The target is a thioesterase from Acidimicrobiia, possibly a single domain of it: MSNSPLAVYRASVLESWIDYNGHMNEGYYAVAFGDATDAYLIHAGFDDRYRIDIGGTFYTVETHIRYLRELQLGDPLLFRTTVLGVDAKKLHLFHSMVHETAGFEAATQEAFLLHVDMGVAKVTPMADDLLGSMESDRDAHSHHWPEGAGNSIRSLRSSQ

The starting design is a 92-residue minibinder: GYKEGSEYKEITMTDKDGNKVILEIYSRLRPFNDDGNWVFTVTIDKKIIDPDGKVKASTHQRMFFIDDDDDDDEYSFDYDNVEDFIESVLRN

The two are predicted to dock like this:
């Protein structure tokens, strides 16, 4: 079992993400982090079949982004994901956005999500297999949180 | 009932180390779905600028509060939940 954050998502800084100053626009950091969250959810078992068969989804209710360093067109990005907490209804993630070849951390995102049945607009338990997968990731990560993880969003950490 | 709308507020202060702290607070109330549920979004952009004019920190926080009838957590639309979020950002 790896004691490192998950590396389930990679991207390159796209031309459409660049402002006229030649740097990645702050809004696209949030887009890229959203893609990293989607990649983690798929990794854990939340795919199109789950959404069709179960009827649930994950709704992001809180995020905290730290912008640490500017990025330029074509920069290769590696996203490292840590599961900070999970229960039947809630998921707490931390993403680190790293410039893959230069090795620096460009930004981080802490994110808090609720499993929701959109048909009734209510927070509902996720399926047991999905929960088990996320609990396994949380347990694997519990002793090796990256610096700064868990400092921005208080919910699951305070309840455990 | 609720009316869709948005607000912006900027707060500038100096911390104990002489850094300039700028908070840009955006809020928006909008329909969440067609069943009469609403969502209130608070976004806070924070910059900390040292006395030399260099940016020490830049963060973006976003929180959603959903108005539903069965509210038992901190993400429901309740003025106390919104106030707690804003105060936590102000405390750093």
């Amino acid at each position: 079992m790896s004691n490192s954050p998950l590396a389930v998502y990679r991207a390159s800084v796209l031309e459409s993400w660049i402002d006229y100053n030649g740097h990645m626009n702050e809004g696209y950091y949030a887009v890229a982090f959203g893609d990293a969250t989607d990649a983690y959810l798929i990794h854990a078992g939340f795919d199109d079949r789950y959404r069709i068969d179960i009827g649930g989804t994950f709704y992001t209710v809180e995020t905290h982004i730290r912008y640490l360093r500017e990025l330029q067109l074509g920069d290769p990005l590696l996203f490292r994901t840590t599961v900070l907490g999970v229960d039947a209804k809630k998921l707490h993630l931390f993403h680190s956005m790293v410039h893959e070849t230069a090795g620096f951390e460009a930004a981080t995102q802490e994110a808090f999500l609720l499993h929701v049945d959109m048909g009734v607009a209510k927070v509902t338990p996720m399926a047991d297999d999905l929960l088990g997968s996320m609990e396994s990731d949380r347990d694997a990560h519990s002793h090796h949180w990256p610096e700064g993880a868990g400092n921005s969003i208080r919910s699951l950490r305070s309840s455990q | 009932g609720y009316k869709e709308g948005s607000e912006y507020k900027e707060i500038t202060m100096t911390d104990k180390d002489g850094n300039k702290v700028i908070l840009e607070i955006y809020s928006r109330l909008r329909p969440f779905n067609d069943d009469g549920n609403w969502v209130f979004t608070v976004t806070i952009d924070k910059k900390i600028i040292d006395p030399d004019g260099k940016v020490k920190a830049s963060t973006h926080q976003r929180m959603f509060f959903i108005d539903d009838d069965d509210d038992d957590d901190e993400y429901s639309f309740d003025y106390d939940n919104v106030e707690d979020f804003i105060e936590s950002v102000l405390r750093n």

The site centers on the target strand from Y59 to Y67, flanked by E26, K90, F112, L114 and the stretch from M118 to V123. The binder's fourth strand pairs with it through backbone hydrogen bonds, while binder loops rest alongside. All structures and binding effects here are calculated, and only experiments could confirm them. Every swap is in the binder, and each design is compared with the baseline, the best design so far.

## Design 1

Problem: What does M63→L do in the pairing strand?

Solution: Predicted binding is essentially unchanged, so the baseline stays. Leucine lies against target E62 as methionine does, suggesting that either hydrophobic side chain serves.

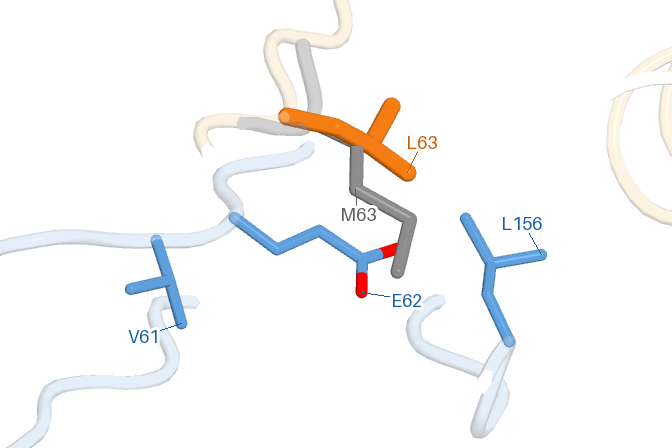
M63→L near target V61 and E62, with the old side chain gray, the new one orange and target residues blue. Dashes in these pictures mark polar contacts in a single prediction; the description keeps to bonds found in a majority of the models.

## Design 2

Problem: How does N33→E/T59→S, in a loop and the pairing strand, fare?

Solution: The predicted effect is negative, and both swaps are dropped. Binder N33 grazes target A121, and binder T59 rests on target H64 and R66. The variant cannot be placed reliably; the added charge or the lost methyl group could be responsible.

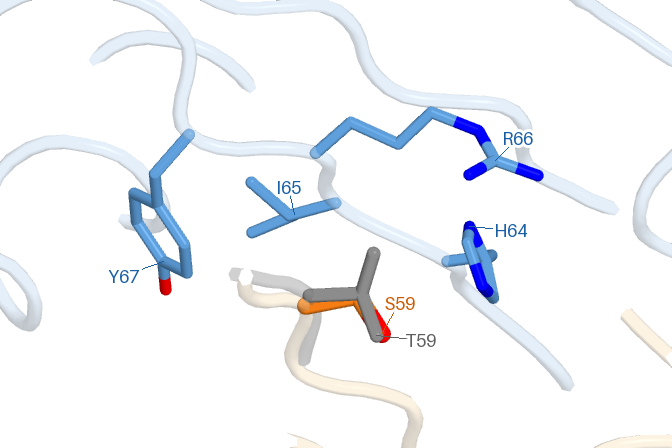
T59→S beside target H64 through Y67.

## Design 3

Problem: What follows from E7→D/N37→Q, in the first strand and a loop?

Solution: This design is predicted to bind better and becomes the baseline. Binder position 7 makes no lasting contact either way. The longer Q37 brushes target V120 as well as A121, while binder F64 leaves target Y59. These small changes do not clearly explain the gain.

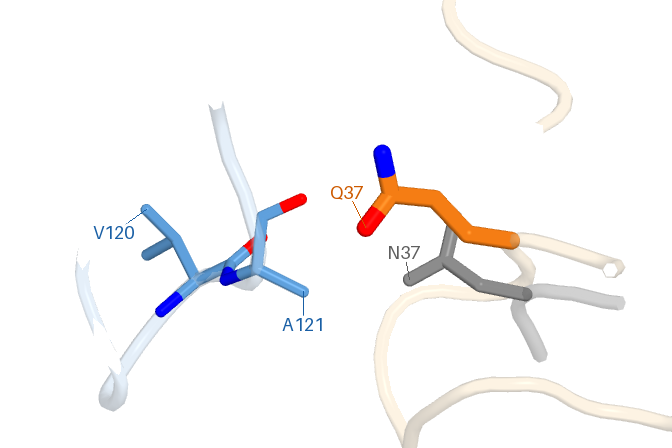
N37→Q near target V120 and A121.

## Design 4

Problem: How does the complex respond to the loop swaps F32→Y/E74→S?

Solution: The pair is predicted to destabilize it and is discarded. In the baseline, binder F32 contacts target Y59 and A121, while binder E74 lies on target S155 and hydrogen-bonds to the L156 backbone. The new arrangement is uncertain: tyrosine's hydroxyl may fit poorly, or serine may be too short.

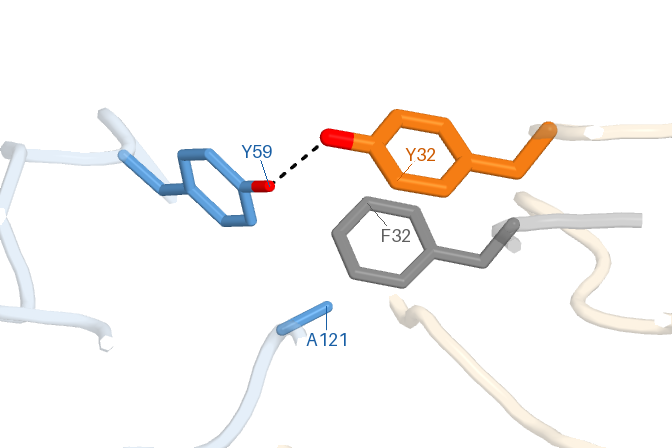
F32→Y beside target Y59 and A121.

## Design 5

Problem: What happens with F85→Y in the binder's helix?

Solution: It is predicted to bind worse, leaving the baseline in place. Binder F85 only skims target E62, whereas tyrosine hydrogen-bonds to it, as binder Q61 now does too. However, binder Y75 loses its packing against E62 and its bond to target S155. The new bonds may cost more than they return.

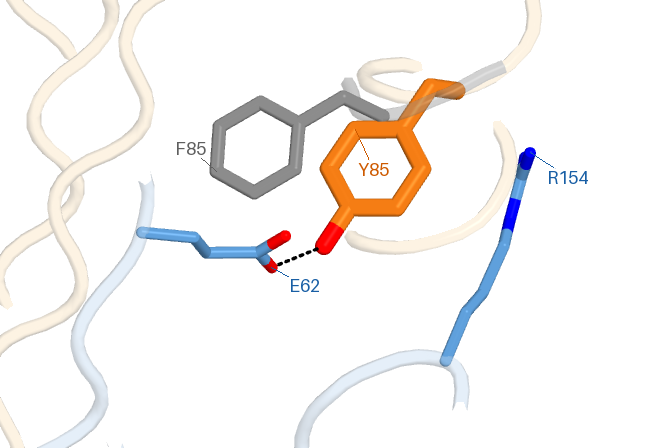
F85→Y with target E62 and R154.

## Design 6

Problem: What comes of D35→A/T59→V/Y75→F, spanning two loops and the pairing strand?

Solution: The predicted effect is strongly negative, and none is kept. In the baseline, binder D35 grazes target G119 and V120, and binder T59 lies on target H64 and R66. Binder Y75 nestles against target V61, E62 and F112, hydrogen-bonding to E62 and S155. Losing its hydroxyl is a plausible cause, but three polar groups change together and no dependable model emerges.

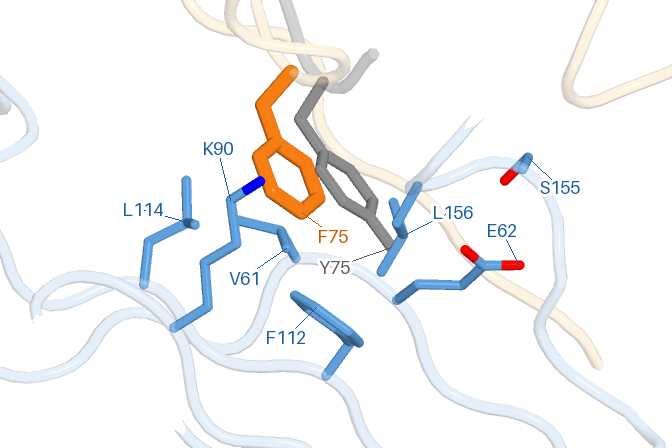
Y75→F among target V61, E62, F112 and S155.

## Design 7

Problem: How does S58→D/D70→N, in the pairing strand and a loop, compare?

Solution: This variant is predicted to bind much worse and is set aside. Binder S58 pairs backbones with target Y67, while binder D70 has no stable partner. Aspartate tends to be unfavorable in strands and might disturb the pairing, though the variant's position is too uncertain to tell.

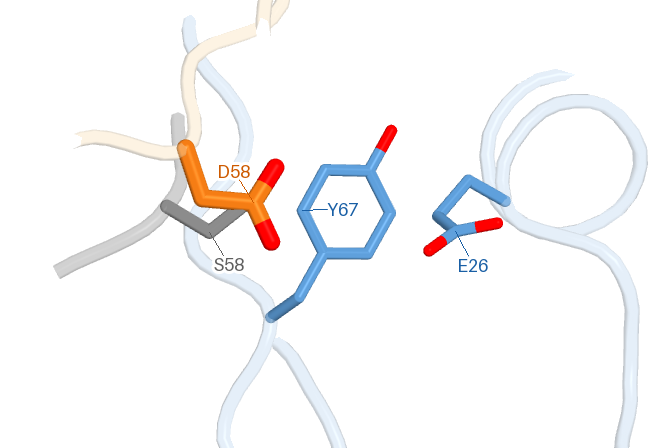
S58→D with target E26 and Y67.

## Design 8

Problem: What is the effect of F32→Q/Y75→D/F85→L, in two loops and the helix?

Solution: These swaps are predicted to destabilize the complex severely, so the baseline holds. They remove the rings that cover target Y59 and the V61/F112 patch, and one that skims target E62. No convincing placement remains. Lost hydrophobic contact and an acid near E62 are plausible causes that cannot be separated.

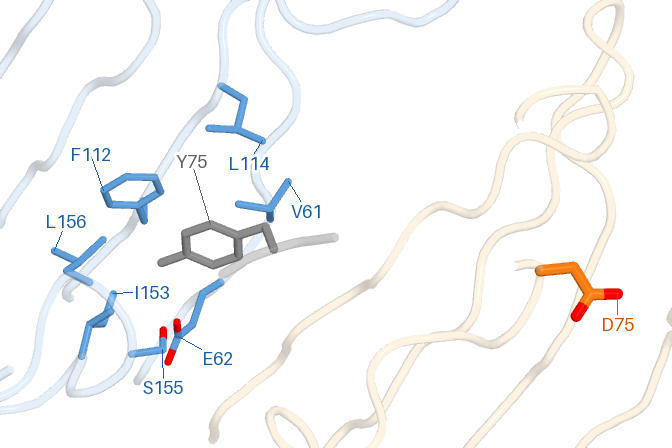
Y75→D, laid onto the earlier design's pose, near target V61, E62 and F112.

## Design 9

Problem: What does the loop swap D35→H do alone?

Solution: Its predicted effect is positive, and it enters the baseline. Binder D35 only brushes target G119 and V120. Histidine hydrogen-bonds to the G119 backbone and leans on V120, so a ring that can donate a hydrogen bond seems to suit this uncharged turn.

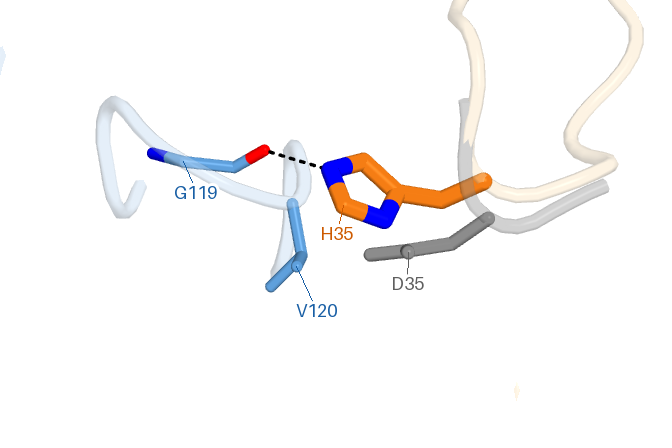
D35→H beside target G119 and V120.

## Design 10

Problem: Where does S27→T/E74→I, in the second strand and a loop, lead?

Solution: The pair is predicted to stabilize the complex and is carried forward. Binder position 27 stays out of steady contact. Binder E74 by now only grazes target K90 and S155, whereas isoleucine settles on target L156. Binder H35 also replaces F32 against target A121. The hydrophobic match with L156 may help, although neither swap is tested alone.

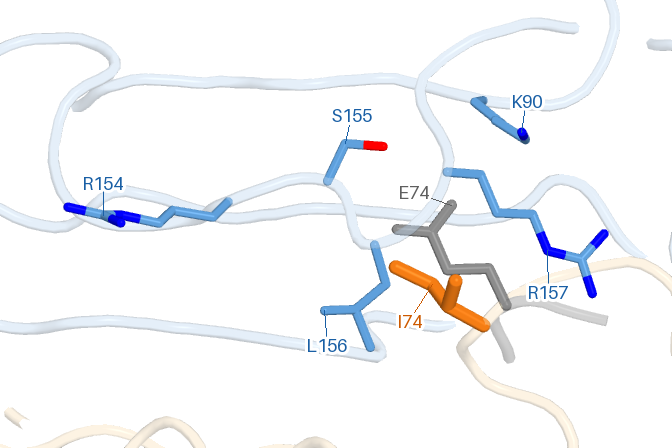
E74→I near target K90, S155 and L156.

## Design 11

Problem: What happens with Q37→E/D69→E, both in loops?

Solution: The design is predicted to bind worse and is not kept. Binder Q37 now hydrogen-bonds to the target A121 backbone; glutamate, which lacks the amide donor, merely brushes it. Lengthening binder D69 loses a salt bridge to target K122, and binder H35 leaves A121. Any of these losses could contribute.

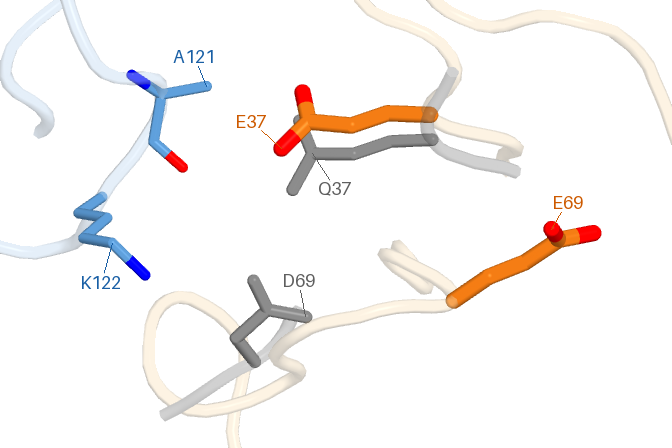
Q37→E/D69→E beside target A121 and K122.

## Design 12

Problem: What does G5→S do in the first strand?

Solution: The predicted effect is neutral, and glycine stays. Neither residue holds a contact with the target, which fits the result.

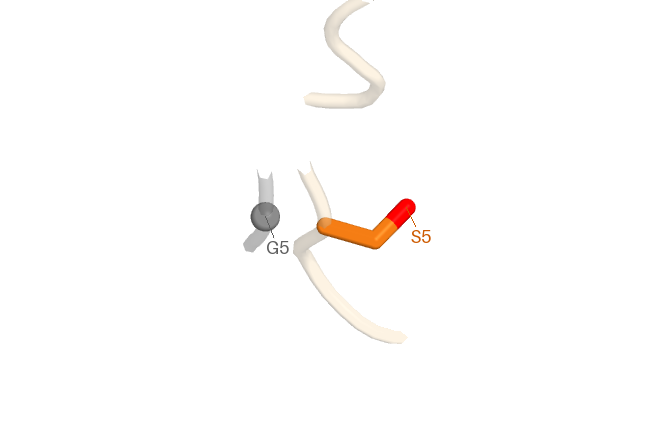
G5→S, with no target residue close enough to draw.

## Design 13

Problem: How does the loop swap D71→E fare?

Solution: Predicted binding hardly moves, and the baseline stands. The extra methylene extends the acid, but neither version finds a lasting target partner.

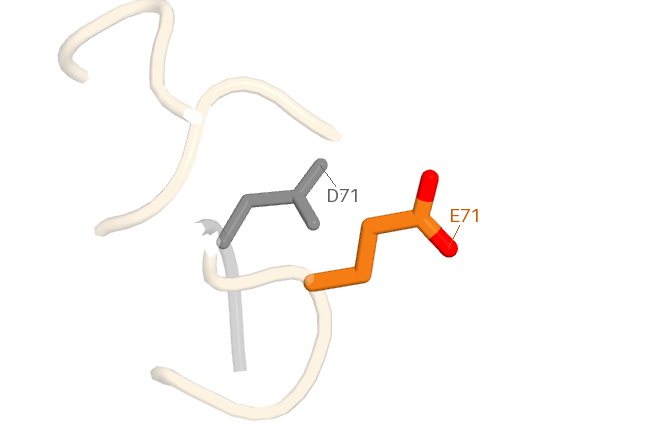
D71→E, with no target residue within drawing range.

## Design 14

Problem: What about D71→L/I74→M in that same loop?

Solution: This design is predicted to bind better and takes over as the baseline. Binder L71 reaches target L114, a hydrophobic contact neither acid makes. Binder M74 trades target L156 for R154 and S155. Binder D68 gains a hydrogen bond to the target V123 backbone, and binder D73 a salt bridge to target K90. The whole loop appears better seated, with the credit undivided between the swaps.

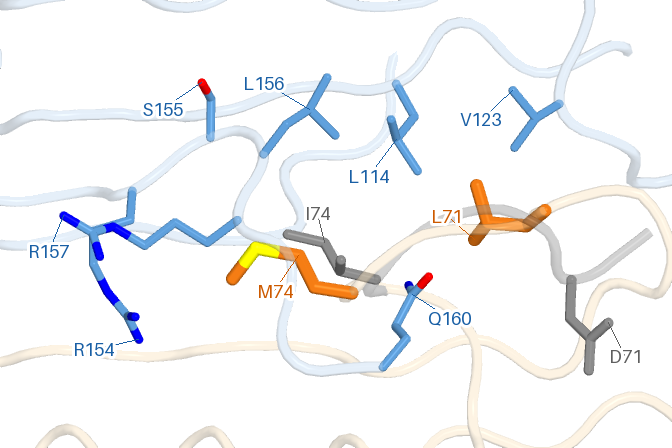
D71→L/I74→M near target L114, V123, R154 and S155.

## Design 15

Problem: What results from T14→I/K20→Q/K47→Y, across the first three strands?

Solution: The predicted effect is positive, and all three join the baseline. Binder positions 14 and 20 have no steady contacts before or after, and Y47 gives up lysine's faint touch on target E26.

Yet the binder shifts, and its strand pairing slips by one residue. Binder A57 replaces S58 opposite target Y67, and S58 turns to target R66. Binder T59 leaves target H64 and pairs with I65. This register may fit better, but the contacts do not show why these swaps produce it.

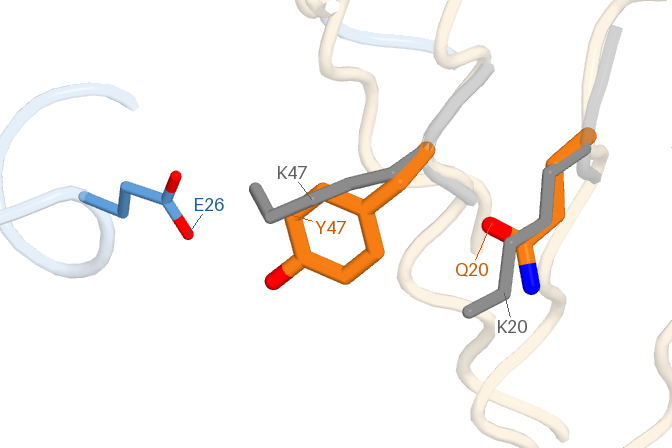
K47→Y/K20→Q, shown with target E26.

## Design 16

Problem: How does F32→I/S58→F/M63→I, in a loop and the pairing strand, compare?

Solution: It is predicted to bind about equally well, so the baseline stays. Binder I32 keeps target Y59, I63 keeps target V61, and F58 covers target H64 as well as R66. Binder N33 and A57 gain contacts with target Y59 and Y67, but binder H60 switches from target H64 to E62, and binder F85 leaves H64. Gains and losses may cancel.

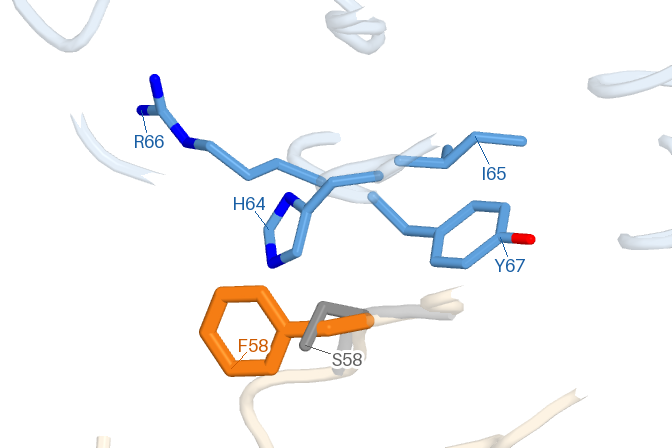
S58→F beside target H64 and R66.

## The final design

Design 15 is the best overall, predicted to bind far better than the start, with a confidently modelled interface: GYKEGSDYKEITMIDKDGNQVILEIYTRLRPFNDHGQWVFTVTIDKYIIDPDGKVKASTHQRMFFIDDDDLDDMYSFDYDNVEDFIESVLRN

It carries E7→D/T14→I/K20→Q/S27→T/D35→H/N37→Q/K47→Y/D71→L/E74→M.

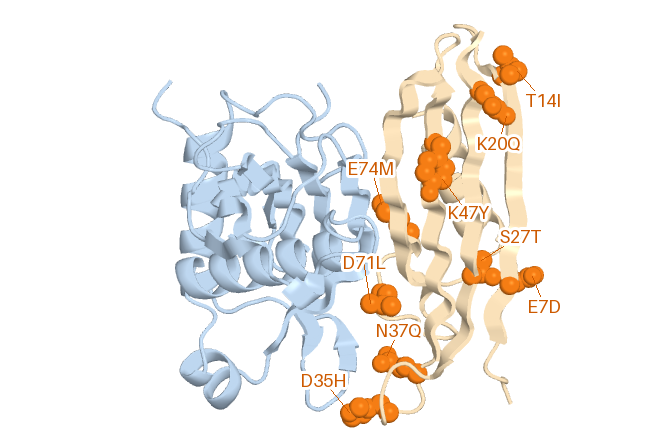
The final complex, target pale blue and binder pale orange, with side chains that differ from the start as orange spheres.

## What this target wants

The predictions favor a paired strand, with binder positions 57, 59, 61 and 63 bonding to the backbone of target Y67, I65, T63 and V61. Along it, binder H60 hydrogen-bonds to target H64, and binder R62 forms a salt bridge with target E62. Binder position 63 tolerates several hydrophobic side chains.

Around the strand, they favor a hydrophobic residue at binder position 32 against target Y59, histidine at 35 against target V120, and an amide at 37 for the target A121 backbone. Binder Y75 offers a ring to target V61 and F112 and a hydroxyl to E62. Its loop does well with hydrophobic residues at 71, finally resting on target V123, and at 74, while acidic D70 and D72 meet target K122 and K90.

The predictions argue against tyrosine at binder position 85. With less certainty, since the swaps come in groups, they also discourage replacing binder Y75 or T59, adding polarity at 32, and placing acids at 37 or 58.